Researcher: The starting design is a nanobody against a putative quinol monooxygenase from Actinomycetes.

Target: MASISPAQPGKVIRFTAKPGRGDELFALCADASARSSAVDRSIISRSEDDPDTMWAMEWFISDEALAAQDADPSWDAVHEEIGALVTDYESVNVRAVYSHL

Starting binder: EVQLVESGGGLVQPGRSLTLSCAASGFNFRIFAMGWYRQAPGKQRELVAAIGNRETNYADSVKGRFTISRDNAKNSIYLQMNSLRPEDTALYYCAKARNVGLIIDGPGPANYWGQGTQVTVSS

The predicted pose of the binder on its target:
């Protein structure tokens, strides 16, 4: 019996920036994502309802790579900059079930 | 300057309840996930419960008995522990997620810890 395969780990993240600071937040998040060796695929989108809200959908090379990045203090400085722009957030761990690329 | 101060621990009989509190300061509390961990003597620290903006998660061993909550106006999280068992005996730590957007699902995502409050469940 075949197991359900995924199951590539991922995150779906919403960040809402301080009013008028959305472009700055998006640029920081995109730059961090592009430099990450743990991220396999990333799509960062602006909410159509709120120009200061972004949704990031990221999938990671492995559970180990994601866990190592989450524990790595070398990212603290850029995440502090991101946190200074964020007024609200939501974050969910996900597993890939199907993709059409 | 991040401070996490736990309180509410004590000695209780099996089947009883306790509420733990954690007061946080030194950071923008509402944008970080928070959690409760515990460590029994001779064991590894384990996640008990975590709470993000709306999302909660619990260790299987405490589901249905423990409830995590947060009050952003008081910069505090709480753990209501019902139906306590001897195996819940541990030092309970409050913890803060390392960065905005992290989900607490193990010890790696946390970067600050309180000193802990002792819970002892014994007849």
């Amino acid at each position: 019996m075949a197991s359900i395969s995924p199951a590539q780990p991922g995150k779906v993240i919403r960040f809402t920036a301080k009013p008028g600071r959305g472009d700055e937040l998006f640029a920081l998040c995109a730059d961090a994502s592009a430099r990450s060796s743990a991220v396999d695929r990333s799509i960062i989108s602006r909410s159509e309802d709120d120009p200061d809200t972004m949704w990031a959908m990221e999938w990671f090379i492995s559970d180990e790579a994601l866990a190592a990045q989450d524990a790595d203090p070398s990212w603290d400085a850029v995440h502090e900059e991101i946190g200074a722009l964020v007024t609200d957030y939501e974050s969910v761990n996900v597993r890939a079930v199907y993709s059409h690329l | 300057e991040v401070q996490l101060v736990e309180s509410g621990g004590g000695l209780v009989q099996p089947g009883r309840s306790l509420t733990l509190s954690c007061a946080a300061s030194g950071f923008n509390f509402r944008i970080f996930a928070m959690g409760w961990y515990r460590q029994a003597p001779g064991k590894q620290r384990e996640l008990v419960a975590a709470i993000g903006n709306r999302e909660t998660n619990y260790a299987d061993s405490v589901k249905g008995r423990f409830t995590i909550s947060r009050d952003n106006a008081k910069n505090s999280i709480y753990l209501q522990m019902n139906s306590l068992r001897p195996e819940d005996t541990a030092l309970y730590y409050c913890a803060k997620a390392r960065n905005v957007g992290l989900i607490i699902d193990g010890p790696g995502p946390a970067n600050y810890w309180g000193q802990g409050t002792q819970v002892t469940v014994s007849s």

How does it sit?

Modeller: All structures and binding effects here are computed and would need testing at the bench. Numbering runs sequentially along each chain, without an antibody scheme.

The binder covers a helical stretch and a neighbouring strand of the target. In CDR1, Arg30 hydrogen-bonds to the backbone of target Thr87, and Ile31 rests on target Gly83. CDR2 meets the strand at target Tyr89 and Glu90. In CDR3, Arg98 pairs with target Asp76, Asn99 meets target His79, and Val100 lies against target Phe15 and Gly83. This design is our first reference, the best so far against which a variant is judged.

Researcher: What does changing binder Arg98 to Lys do?

Modeller: Computed binding goes down sharply. Arginine lies against Asp76 in the target helix and forms a salt bridge with it, whereas the lysine variant cannot be placed reliably. Both are positive, so arginine's reach or its flat guanidinium group probably matters beyond charge.

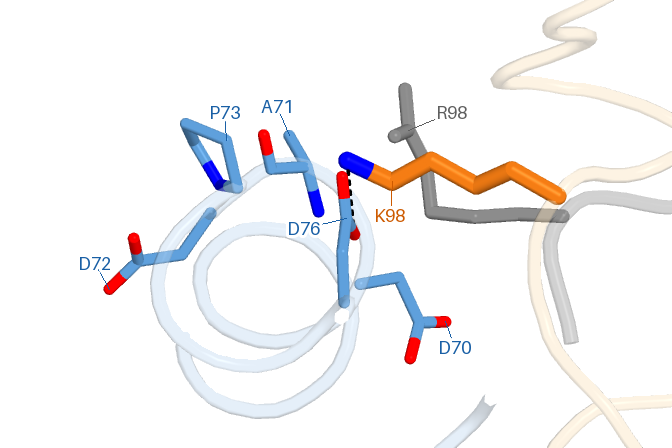
Arg98 to Lys, with the old side chain gray, the new one orange and target residues, including Pro73 and Asp76, blue. Throughout, dashed lines are the polar contacts of just the one model drawn; the text counts only contacts that most of the models share.

Researcher: And Arg98 to His?

Modeller: That is predicted to be very damaging, and again no dependable arrangement emerges. Histidine is shorter and mostly uncharged at neutral pH, so it is unlikely to sustain the salt bridge to target Asp76.

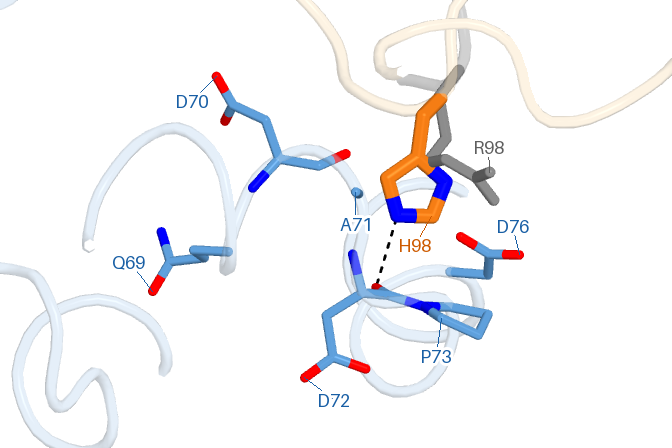
Arg98 to His near target Ala71, Pro73 and Asp76.

Researcher: What about Asn53 to Met, in CDR2?

Modeller: The modelled interaction gets stronger, and Met53 joins the reference. Asparagine touched target Tyr89 and hydrogen-bonded to its backbone. Methionine gives up that bond but lies across target Asp88 and Tyr89, suggesting that a flexible nonpolar chain suits this strand.

Nearby, binder Ile31 moves from target Gly83 onto Val86 and Thr87, and binder Asn28 gains a hydrogen bond to the Gly83 backbone. Binder Arg54 loses its salt bridge to target Glu90.

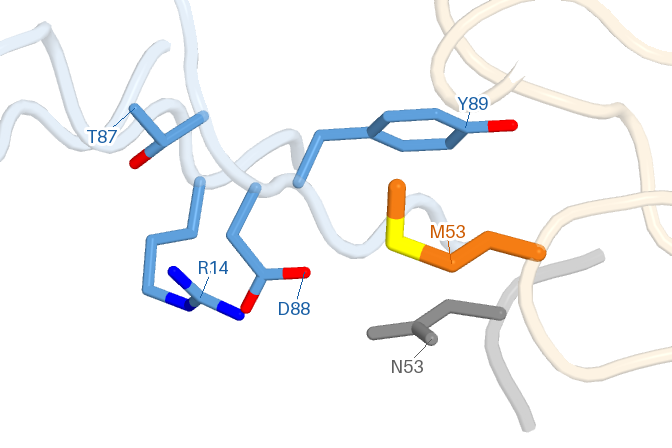
Asn53 to Met beside target Asp88 and Tyr89.

Researcher: How does Asn99 to Leu fare in CDR3?

Modeller: It comes out behind in the prediction. In this reference, asparagine hydrogen-bonds to target Asp70 and His79. Leucine contacts target Phe15, His79 and Ile82, with a backbone hydrogen bond to His79, but lets go of Asp70. Binder Arg98 also loses contact with target Ala71 and Pro73, so the nonpolar side chain may pull the loop out of position.

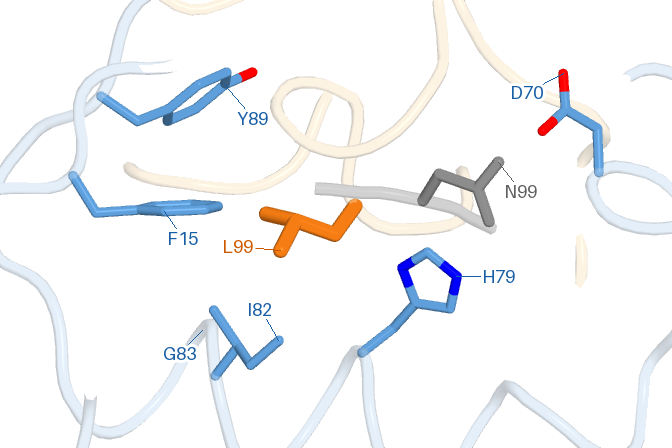
Asn99 to Leu among target Phe15, Asp70, His79 and Ile82.

Researcher: And Ile31 to Val, in CDR1?

Modeller: It is predicted to be tolerated, with no clear gain, so the reference keeps Ile31. Both side chains touch target Val86 and Tyr89, while valine trades Thr87 for Gly83. Binder Asn28 gains a hydrogen bond to the target Val86 backbone, and binder Val100 leaves Tyr89. These shifts may cancel out.

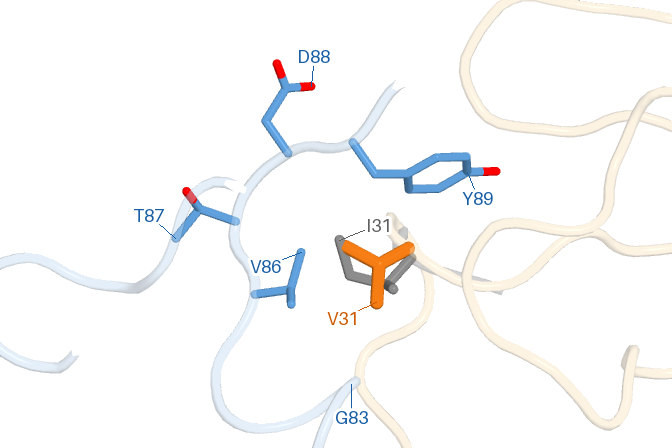
Ile31 to Val near target Gly83, Val86, Thr87 and Tyr89.

Researcher: What happens with Gly108 to Glu, in CDR3?

Modeller: Computed binding stays about level, and the change is not kept. Neither residue makes lasting contact with the target, which may be why the added charge matters little.

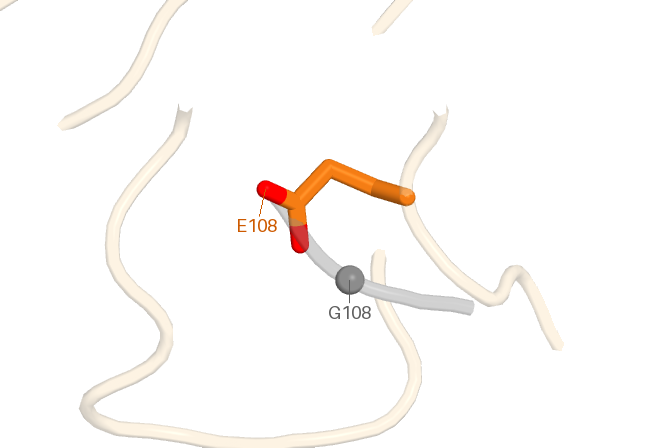
Gly108 to Glu, with no target residue near enough to draw.

Researcher: What about Ile31 to Leu?

Modeller: The modelled interaction gets much weaker. Isoleucine sits against target Val86, Thr87 and Tyr89, but leucine only grazes that patch. Binder Phe32 and Lys96 lose their contacts with target Glu80, and binder Asn99 loses its hydrogen bond to the target Asp70 backbone. Isoleucine and valine both branch next to the backbone and leucine branches farther out, so shape is the likely cause.

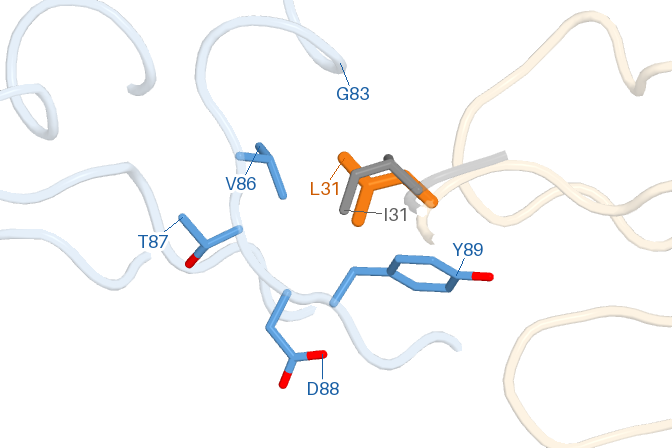
Ile31 to Leu beside target Val86, Thr87 and Tyr89.

Researcher: And Arg98 to Leu?

Modeller: This variant falls far behind in the prediction and has no trustworthy placement. The reference arginine rests on target Ala71, Pro73 and Asp76, hydrogen-bonds to the Ala71 backbone and pairs with the Asp76 charge. Leucine's side chain can supply neither polar interaction, which probably explains the loss.

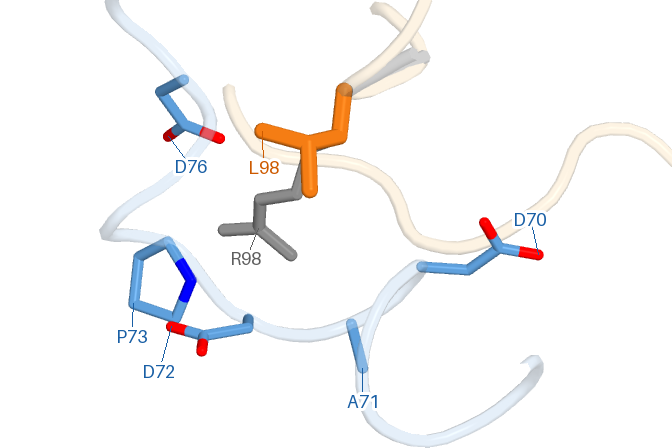
Arg98 to Leu, overlaid on the reference pose, near target Ala71, Pro73 and Asp76.

Researcher: What does Pro109 to Leu do in CDR3?

Modeller: Computed binding goes up, and the reference now carries Leu109 with Met53. Leucine touches target Asp70 and Ala71, just as proline did, so its own contacts do not explain the gain.

Removing proline's backbone constraint may let the loop resettle. Binder Asn111 now rests on target Asp76, and binder Asn28 hydrogen-bonds to the target Val86 backbone. Meanwhile, binder Arg98 and Asn99 lose their hydrogen bonds to target Ala71 and Asp70, respectively.

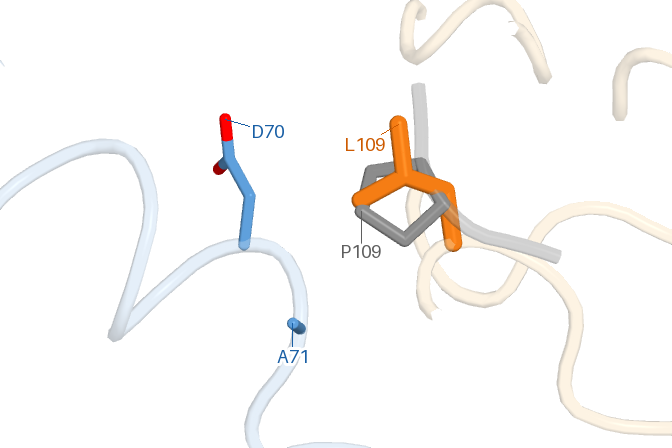
Pro109 to Leu beside target Asp70 and Ala71.

Researcher: How about Lys96 to Asn, at the start of CDR3?

Modeller: It is predicted to be severely harmful. Lysine forms a salt bridge with Glu80 on the target helix, and with asparagine the binder's position becomes uncertain. A short, neutral amide presumably lacks the reach and charge for that pairing.

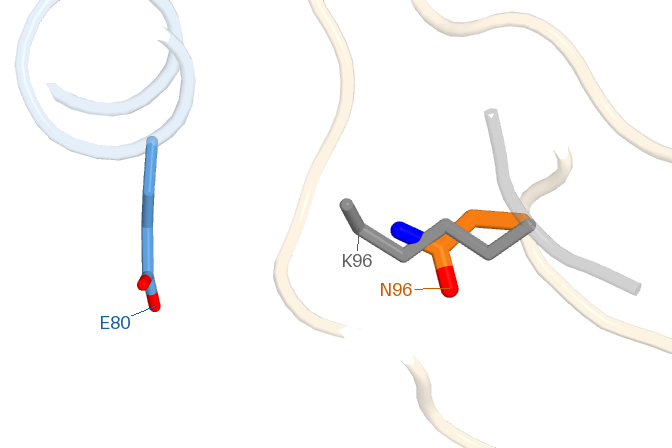
Lys96 to Asn near target Glu80.

Researcher: What about Ile31 to Arg together with Leu102 to Phe?

Modeller: Computed binding drops steeply, with no convincing placement. Binder Ile31 had rested on target Val86, Thr87 and Tyr89, and Leu102, in CDR3, on target Asp70. A long charged chain may fit the first patch poorly, or an aromatic ring may crowd the second, but this variant cannot separate the effects.

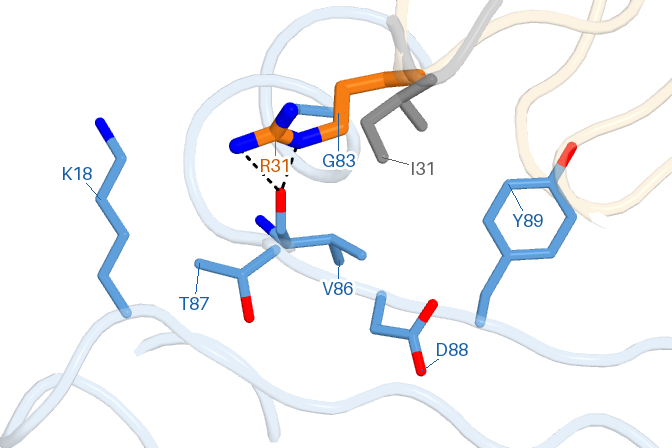
Ile31 to Arg near target Val86, Thr87, Asp88 and Tyr89.

Researcher: And Asn99 to Ser?

Modeller: That is predicted to be harmless but no better, so Asn99 stays. Serine still touches target His79, though without asparagine's hydrogen bond, and binder Asn111 loses a hydrogen bond to target Asp76. Given the leucine result, being small and polar may matter more here than that particular bond to His79.

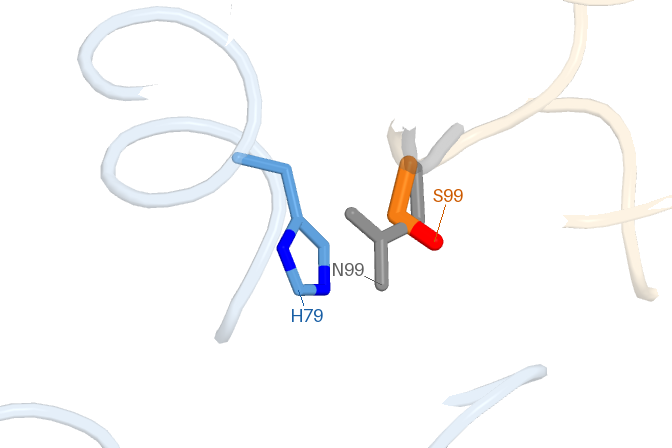
Asn99 to Ser beside target His79.

Researcher: What happens with Arg98 to Ile plus Val100 to Ile?

Modeller: The pair comes out far behind in the prediction, which leaves the binder's placement unresolved. Isoleucine cannot reproduce arginine's salt bridge to target Asp76, and the earlier position 98 variants suggest that this change could suffice. Binder Val100 had contacted target Phe15 and Tyr89, but the effect of enlarging it is not isolated.

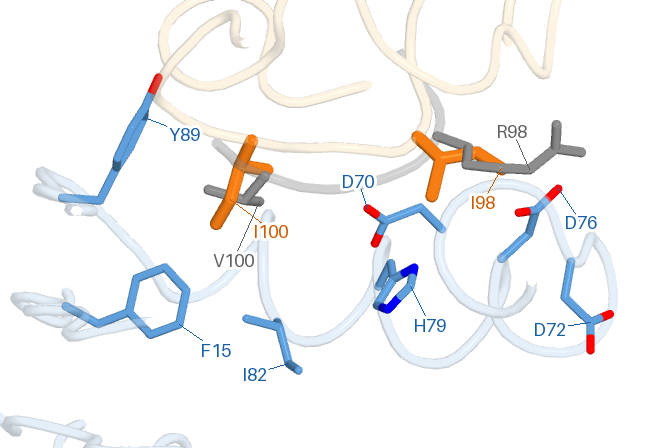
Arg98 to Ile and Val100 to Ile, overlaid on the reference pose, near target Phe15, Asp76 and Tyr89.

Researcher: And Ile31 to Val combined with Gly108 to Glu?

Modeller: Together they are predicted to be advantageous, and both enter the reference. Valine keeps isoleucine's contacts with target Val86, Thr87 and Tyr89 and adds Gly83. Glutamate rests on target Ala71, which glycine only brushed.

Each change alone was about neutral before Leu109 was present. The gain may come from their combination or from the altered loop, and neither can take the credit alone.

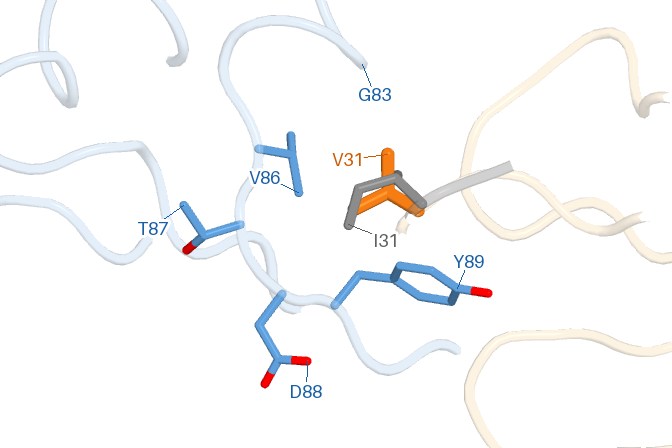
Ile31 to Val among target Gly83, Val86, Thr87 and Tyr89.

Researcher: What does Arg98 to Tyr do?

Modeller: The modelled interaction becomes far weaker, and no reliable arrangement is found. Here arginine touches target Ala71 and Pro73, hydrogen-bonds to the Ala71 backbone and bridges to Asp76. Tyrosine offers bulk and a hydroxyl, but the site appears to need arginine's combination of charge and shape.

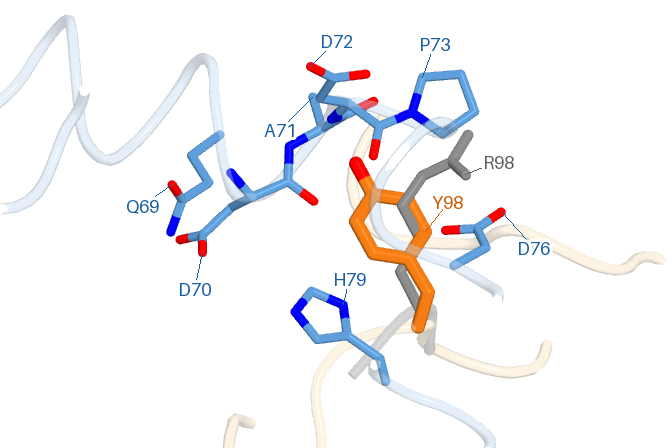
Arg98 to Tyr, overlaid on the reference pose, near target Ala71, Pro73 and Asp76.

Researcher: How about Val100 to Thr?

Modeller: It is predicted to be strongly damaging. Valine nestles against target Phe15 and Tyr89, while threonine hardly engages them. The two are similar in shape, so the likely cost is replacing a methyl with a polar hydroxyl beside those aromatic rings.

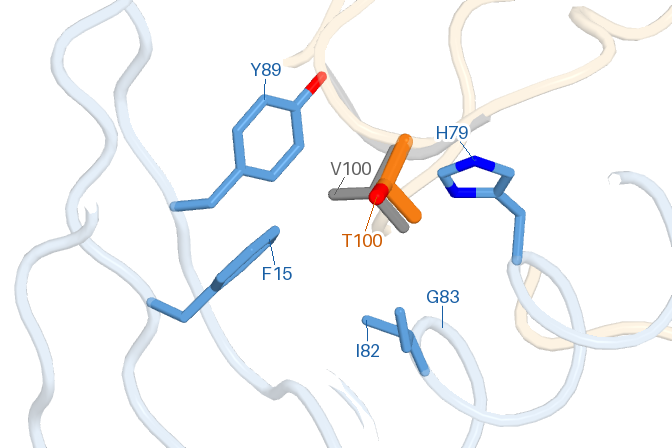
Val100 to Thr near target Phe15, Ile82 and Tyr89.

Researcher: Which design is best overall?

Modeller: The one carrying Ile31 to Val, Asn53 to Met, Gly108 to Glu and Pro109 to Leu. It comes out far ahead of the start in the prediction, with a confidently modelled interface.

Final binder: EVQLVESGGGLVQPGRSLTLSCAASGFNFRVFAMGWYRQAPGKQRELVAAIGMRETNYADSVKGRFTISRDNAKNSIYLQMNSLRPEDTALYYCAKARNVGLIIDGPELANYWGQGTQVTVSS

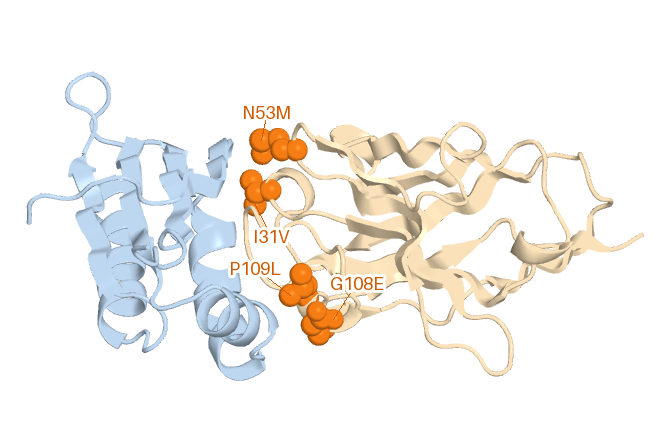
The final complex, with the target pale blue, the binder pale orange and side chains that differ from the start as orange spheres.

Researcher: What does this target want from a binder?

Modeller: The predictions favor long, positive side chains facing the acidic helix: binder Arg98 at target Asp76, where even lysine is no substitute, and binder Lys96 at target Glu80. Along the strands they favor nonpolar contact, with binder Val100 against target Phe15 and Tyr89, binder Met53 across target Asp88 and Tyr89, and valine or isoleucine at binder position 31. A small polar residue at binder position 99 suits target His79, while binder Leu109 and Glu108 lie against target Ala71, the glutamate showing a gain only alongside Val31 and Leu109.

The predictions argue against replacing binder Arg98, making position 96 short and neutral, putting leucine at 31 or 99, or adding a hydroxyl at 100.